Mutating a minibinder against a Microbacterium nuclear transport factor 2 family protein

The target is a nuclear transport factor 2 family protein from Microbacterium, or possibly one domain of it.

Target sequence: MDELTWQDLQEIQELKAQYFYWMDNKKWEALRRVFTDDARFEGFPFEMTGPDDWVDGLRSFFTGVVSQHRGTNPRFRQVADRKVRGIWSMTDHLTWEPDAKVYRGIEIPGMYGLYGYGYYEEEYVRTEAGWRIEFMRLTRVRIDPLVDLKVPTPAYDTPAPTLDWV

Starting binder sequence: KIKFTPSFALWMFDLIRFLARRHFKKKGLDGSKVLKKLEDFKQQYKKTGDLKILKKARMIYSQVYYHGMSFDDLEEILKN

Every structure and binding outcome here comes from a prediction, not a measurement.

1. Problem: Consider K26R+Y61R in the starting binder, the first baseline. Does it raise, lower, or preserve predicted binding? Solution: Lowers it. In helix 1, R26 only grazes target D148, where lysine made a salt bridge. In helix 3, R61 keeps the hydrogen bond to the backbone of target P109 but loses tyrosine's packing against target I108 and P109. This nonpolar patch probably suits a ring better than a charge.

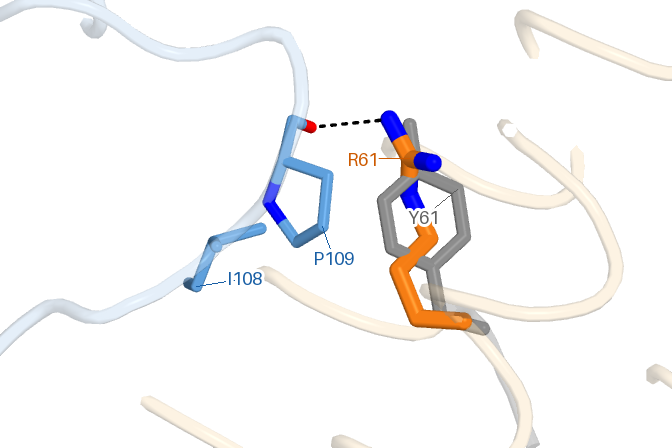
Y61R beside target I108 and P109, with the old side chain gray, the new one orange and target residues blue. Throughout, dashed lines are the polar contacts of just the one model drawn; some don't hold up in repeat predictions, and the text doesn't count them.

2. Problem: Would I2M+S62I be a gain or a loss for predicted binding? Solution: Neither one. In the binder's N-terminal loop, M2 still rests on target F46 and R104, trading S60, F61 and a backbone hydrogen bond for contact with G57. In helix 3, I62 meets target P109 as serine did. The baseline stays.

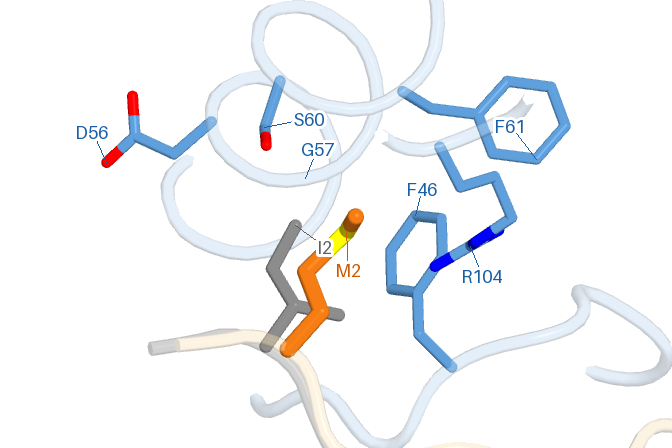
I2M with target F46, G57, S60, F61 and R104.

3. Problem: Indicate whether T5F+F8I raises, lowers, or preserves modelled binding. Solution: Lowers it sharply. In the baseline, loop residue T5 hydrogen-bonds backbone to backbone with target P45 and touches F46 and E47, while F8 in helix 1 lies against the same proline. The candidate has no reliable placement on the target, so the cause is uncertain.

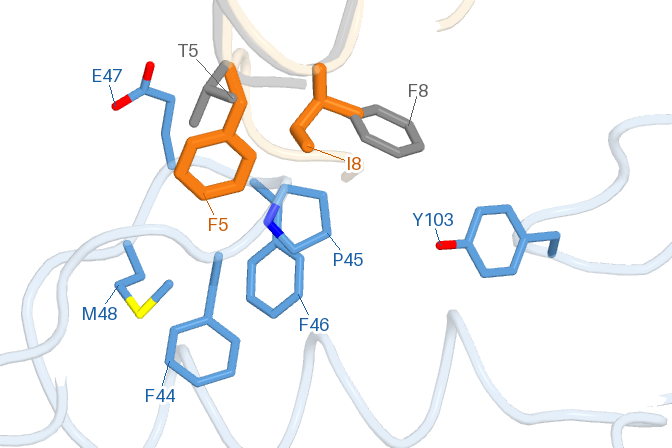
T5F+F8I overlaid on the baseline pose, near target P45, F46 and E47.

4. Problem: Any predicted binding penalty from F8L+M12I? Solution: Yes, a penalty. L8 still meets target P45, but I12 in helix 1 only brushes target I108, whereas methionine reached both I106 and I108. Shorter side chains may fill this nonpolar surface less well, despite new contacts farther along the helix.

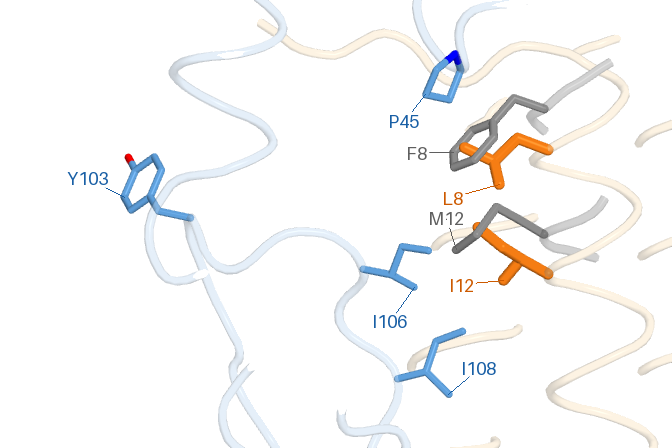
F8L+M12I with target P45, Y103, I106 and I108.

5. Problem: Is F8L+R22Y tolerated without loss of predicted affinity? Solution: No, affinity is lost. L8 moves from target P45 to R104. In helix 1, Y22 touches target V147 and hydrogen-bonds to D148, but a neutral tyrosine cannot reproduce arginine's salt bridge there. Either mutation could be responsible.

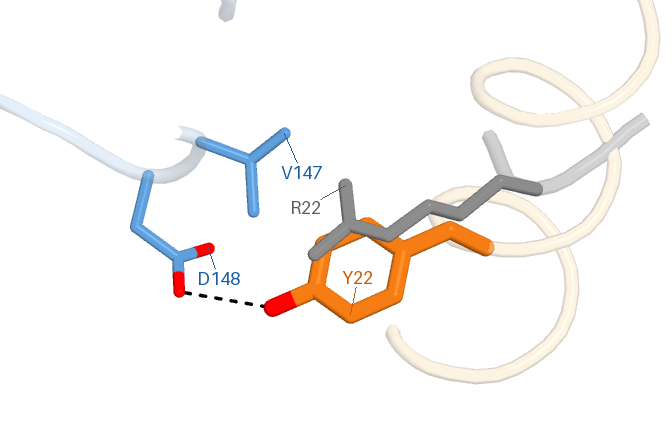
R22Y with target V147 and D148.

6. Problem: What does K3W+F8M do to computed affinity? Solution: Lowers it greatly. In the baseline, loop residue K3 lies against target E47 and pairs with its backbone, while F8 covers target P45. The prediction cannot settle on a bound arrangement for this candidate, so there are no new contacts to explain the drop.

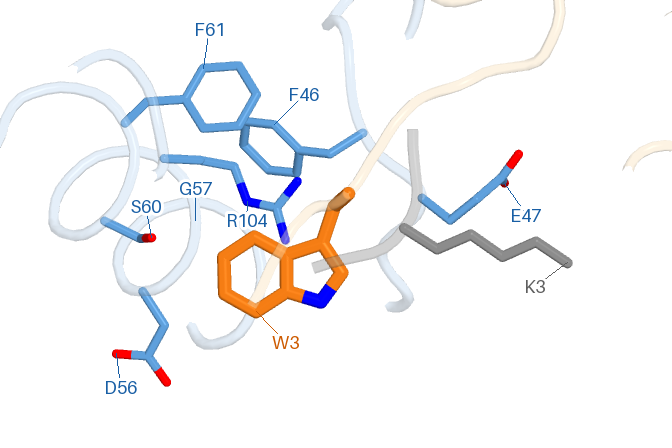
K3W overlaid on the baseline pose, near target F46, E47 and R104.

7. Problem: Consider L51E+K55E+R58A, all in helix 3. Does it raise, lower, or preserve predicted binding? Solution: Raises it. Positions 51 and 55 had no lasting target contact; now E51 forms a salt bridge with target R104 and E55 just reaches it. A58 gives up most of arginine's contact with target I106. Replacing positive charges with negative ones near R104 plausibly helps, though no mutation is isolated. This becomes the baseline.

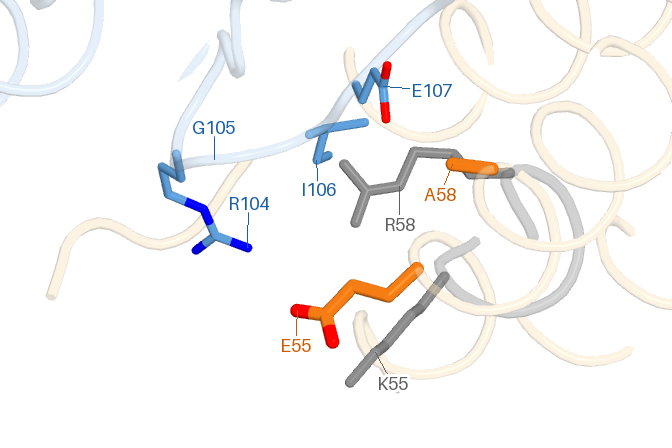
R58A and K55E with target R104, I106 and E107.

8. Problem: Would F8E+F18Y+Y66D be a gain or a loss for modelled binding? Solution: A large loss. E8 gains a salt bridge to target R104 but abandons the ring's contacts with P45, F61 and Y103. Y18 in helix 1 sits more firmly on target P145. In helix 3, D66 puts a negative charge beside target E107, to which tyrosine hydrogen-bonded. Lost packing and repulsion probably outweigh the gains.

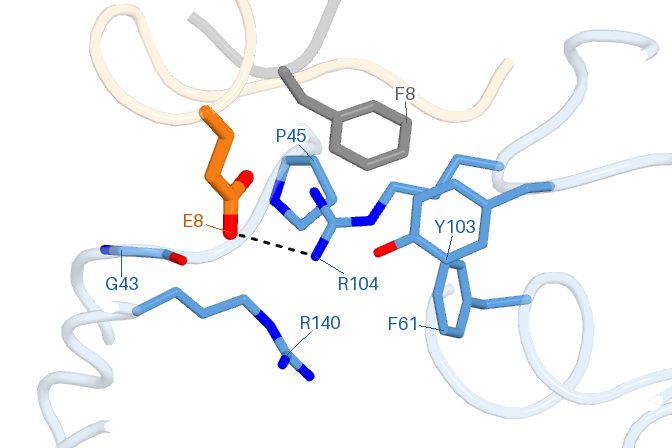
F8E with target P45, F61, Y103 and R104.

9. Problem: Indicate whether I2W+T5I raises, lowers, or preserves predicted binding. Solution: Lowers it. W2 reaches target D53 and D56, hydrogen-bonding to D53, but leaves F46. I5 keeps the backbone bond to target P45 and also leaves F46, touching E47 instead. Losing cover over that aromatic residue may cost more than the new bonds repay.

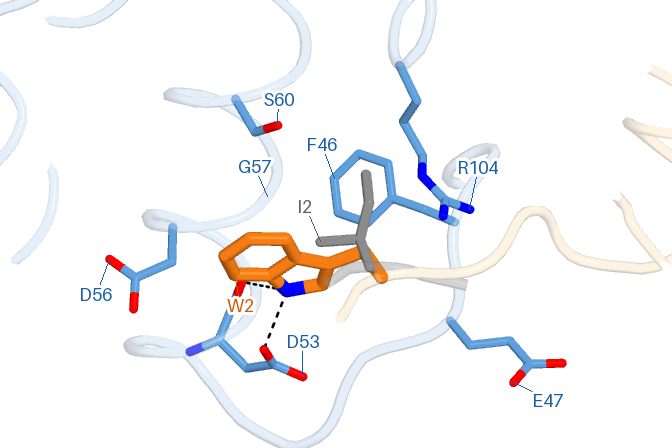
I2W with target F46, D53, D56, G57 and S60.

10. Problem: Any predicted binding penalty from S62Y+Y66K? Solution: None, and no bonus either. Y62 lies across target E107 and P109. K66 loses tyrosine's contacts with those residues but forms a salt bridge with target D99. The exchanges appear to balance, and the baseline stays.

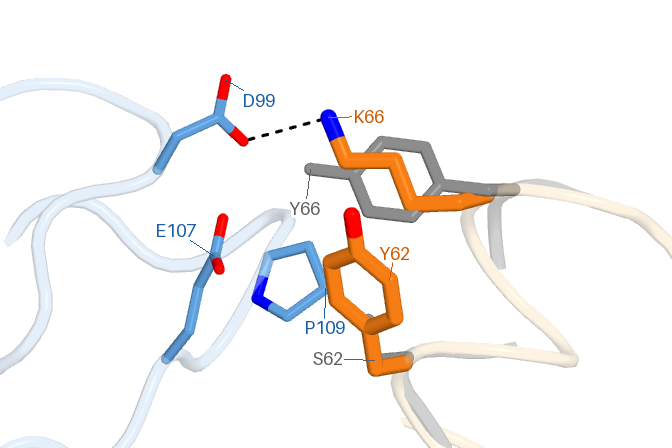
S62Y+Y66K with target D99, E107 and P109.

11. Problem: Is F4E+M59R tolerated without loss of predicted affinity? Solution: Yes, and affinity even improves. Loop residue F4 nestled among target F61, Y103, R104 and I106; E4 instead hydrogen-bonds to Y103 and forms a salt bridge with R104. In helix 3, R59 reaches target I106, where methionine had no regular partner. A carboxylate seems to suit the hydroxyl and positive charge here, though either mutation may contribute. Both join the baseline.

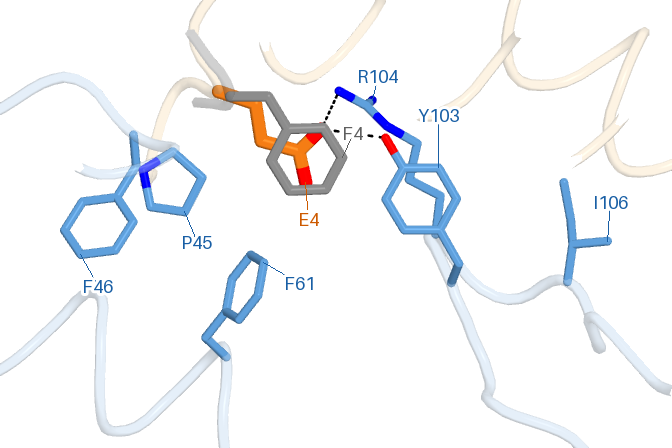
F4E with target F61, Y103, R104 and I106.

12. Problem: What does M12L+R22A+S62V do to computed affinity? Solution: Lowers it steeply. L12 keeps methionine's contact with target Y103, and V62 trades a hydrogen bond to the backbone of target E107 for contact with P109. A22 is too short to reach target V147 or D148. Its lost salt bridge is a likely suspect, since candidate 5 also lacks it.

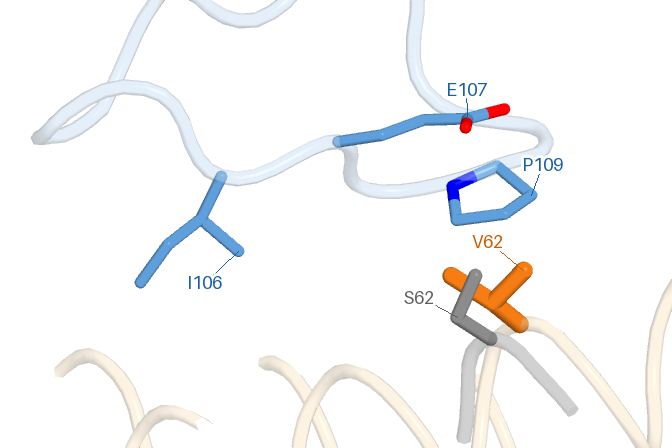
S62V with target I106, E107 and P109.

13. Problem: Consider E4K+E51Q. Does it raise, lower, or preserve predicted binding? Solution: Lowers it by a wide margin. K4 lets go of target Y103 and R104, while Q51 touches R104 without a charge to pair with it. The binder shifts, and its loop loses contacts with target F46, E47 and G57. The two salt bridges may have been holding the pose.

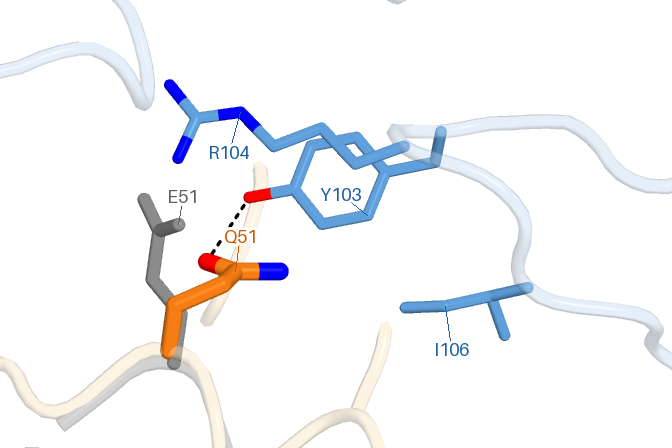
E51Q with target Y103, R104 and I106, the baseline binder overlaid on the candidate's pose.

14. Problem: Would P6V+E55N+Y66W be a gain or a loss for modelled binding? Solution: A heavy loss. V6, at the start of helix 1, drops proline's faint contact with target E47. N55 exchanges a salt bridge to target R104 for contact with I106, and W66 keeps the hydrogen bond to target E107. The binder shifts and loses loop contacts. Proline's rigidity may matter, but the contacts single out no cause.

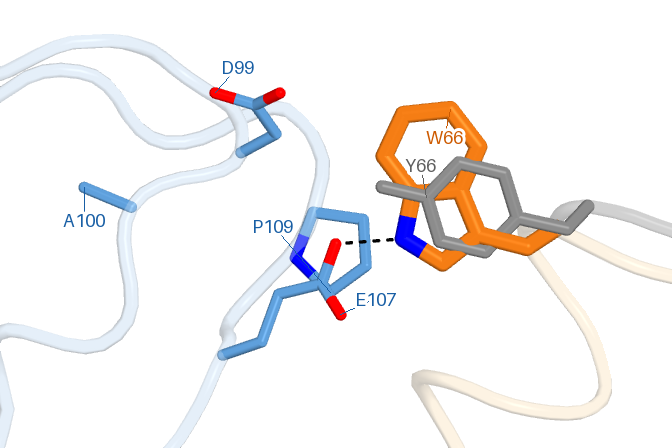
Y66W with target D99, E107 and P109.

15. Problem: Indicate whether E55Q+I60F raises, lowers, or preserves predicted binding. Solution: Raises it. Q55 gives up the salt bridge to target R104 but lies against both R104 and I106. Position 60, in helix 3, has no persistent target contact before or after. The contacts do not readily explain the gain; phenylalanine might act through the binder's own fold. Both mutations enter the baseline.

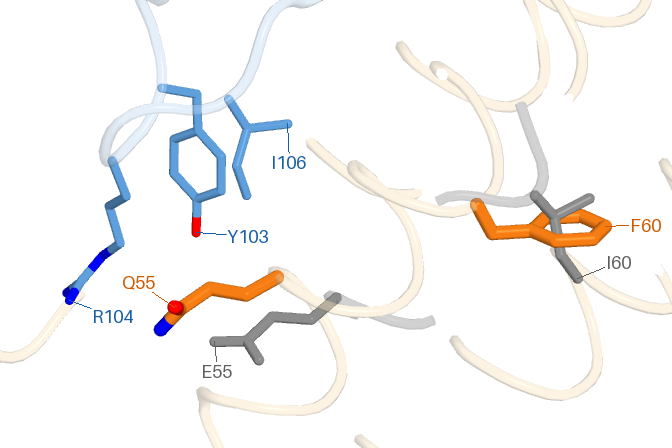
E55Q+I60F with target Y103, R104 and I106.

16. Problem: Any predicted binding penalty from Q55E+Y66H? Solution: None, and no bonus either. E55 restores the salt bridge to target R104 and still touches I106. H66 keeps the hydrogen bond to target E107 but no longer covers P109. The baseline is unchanged.

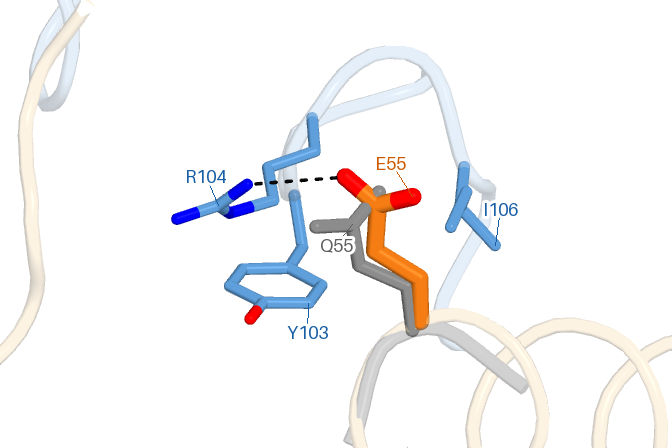
Q55E with target Y103, R104 and I106.

17. Problem: Is L54V+Q55E tolerated without loss of predicted affinity? Solution: Yes, with affinity about unchanged. V54 in helix 3 meets target Y103 as leucine did, and E55 again pairs with target R104. Elsewhere, binder K26 loses its salt bridge to target D148. Together with candidate 16, this suggests that charge at position 55 is optional. The baseline stays.

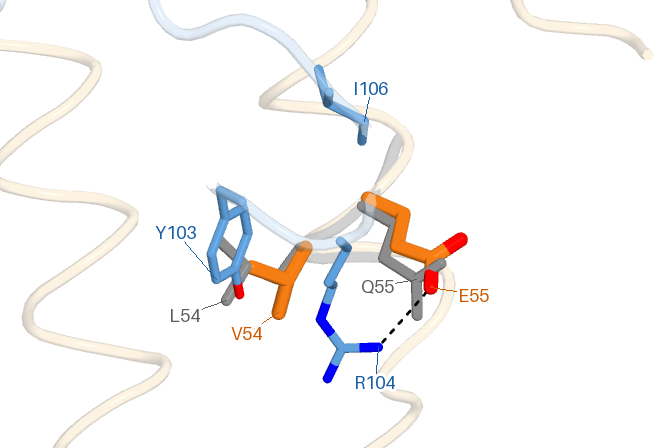
L54V+Q55E with target Y103, R104 and I106.

18. Problem: What does E4L+S62D do to computed affinity? Solution: Lowers it markedly. L4 touches target F61 but forfeits the hydrogen bond to Y103 and the salt bridge to R104. D62 brings a negative charge close to target E107, as D66 did in candidate 8. Both changes plausibly hurt.

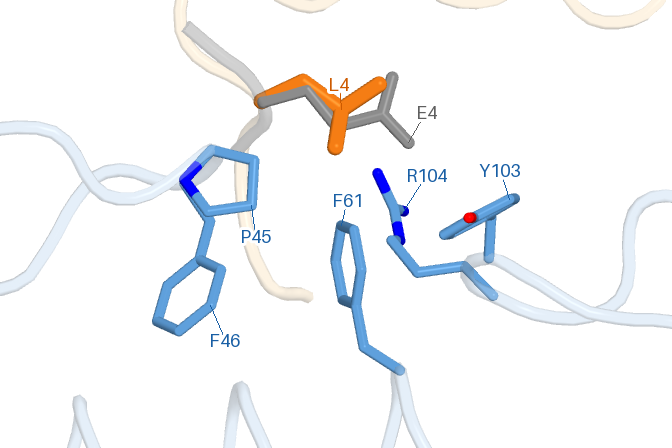
E4L with target F61, Y103 and R104.

The best design is candidate 15, which carries F4E+L51E+K55Q+R58A+M59R+I60F. It is predicted to bind far better than the starting design, with a confidently modelled interface.

Final binder sequence: KIKETPSFALWMFDLIRFLARRHFKKKGLDGSKVLKKLEDFKQQYKKTGDEKILQKAARFYSQVYYHGMSFDDLEEILKN

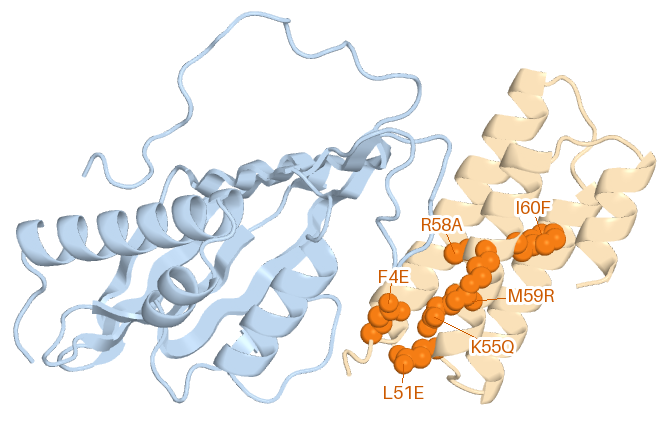
The final complex, with the target pale blue, the binder pale orange and side chains that differ from the start as orange spheres.

Because every candidate combines mutations, preferences at single positions are inferences. The predictions favor acidic side chains at binder positions 4 and 51 to pair with target R104, with either glutamine or glutamate at 55. They also favor arginine at 22 opposite target D148.

Around these charges, the favored binder offers nonpolar surface: I2 against target F46, F8 against P45 and F61, W11 against L114 and I143, M12 against Y103, and L15 against M111 and P145. Binder Y61 and Y65 cover target P109, while K3 and T5 pair with the backbone of target E47 and P45.

Positions 62 and 66 accept some variety, but the predictions favor keeping aspartate out of both, given nearby target E107. They also argue against replacing binder F8, E4 or R22, since every candidate that does so loses predicted affinity.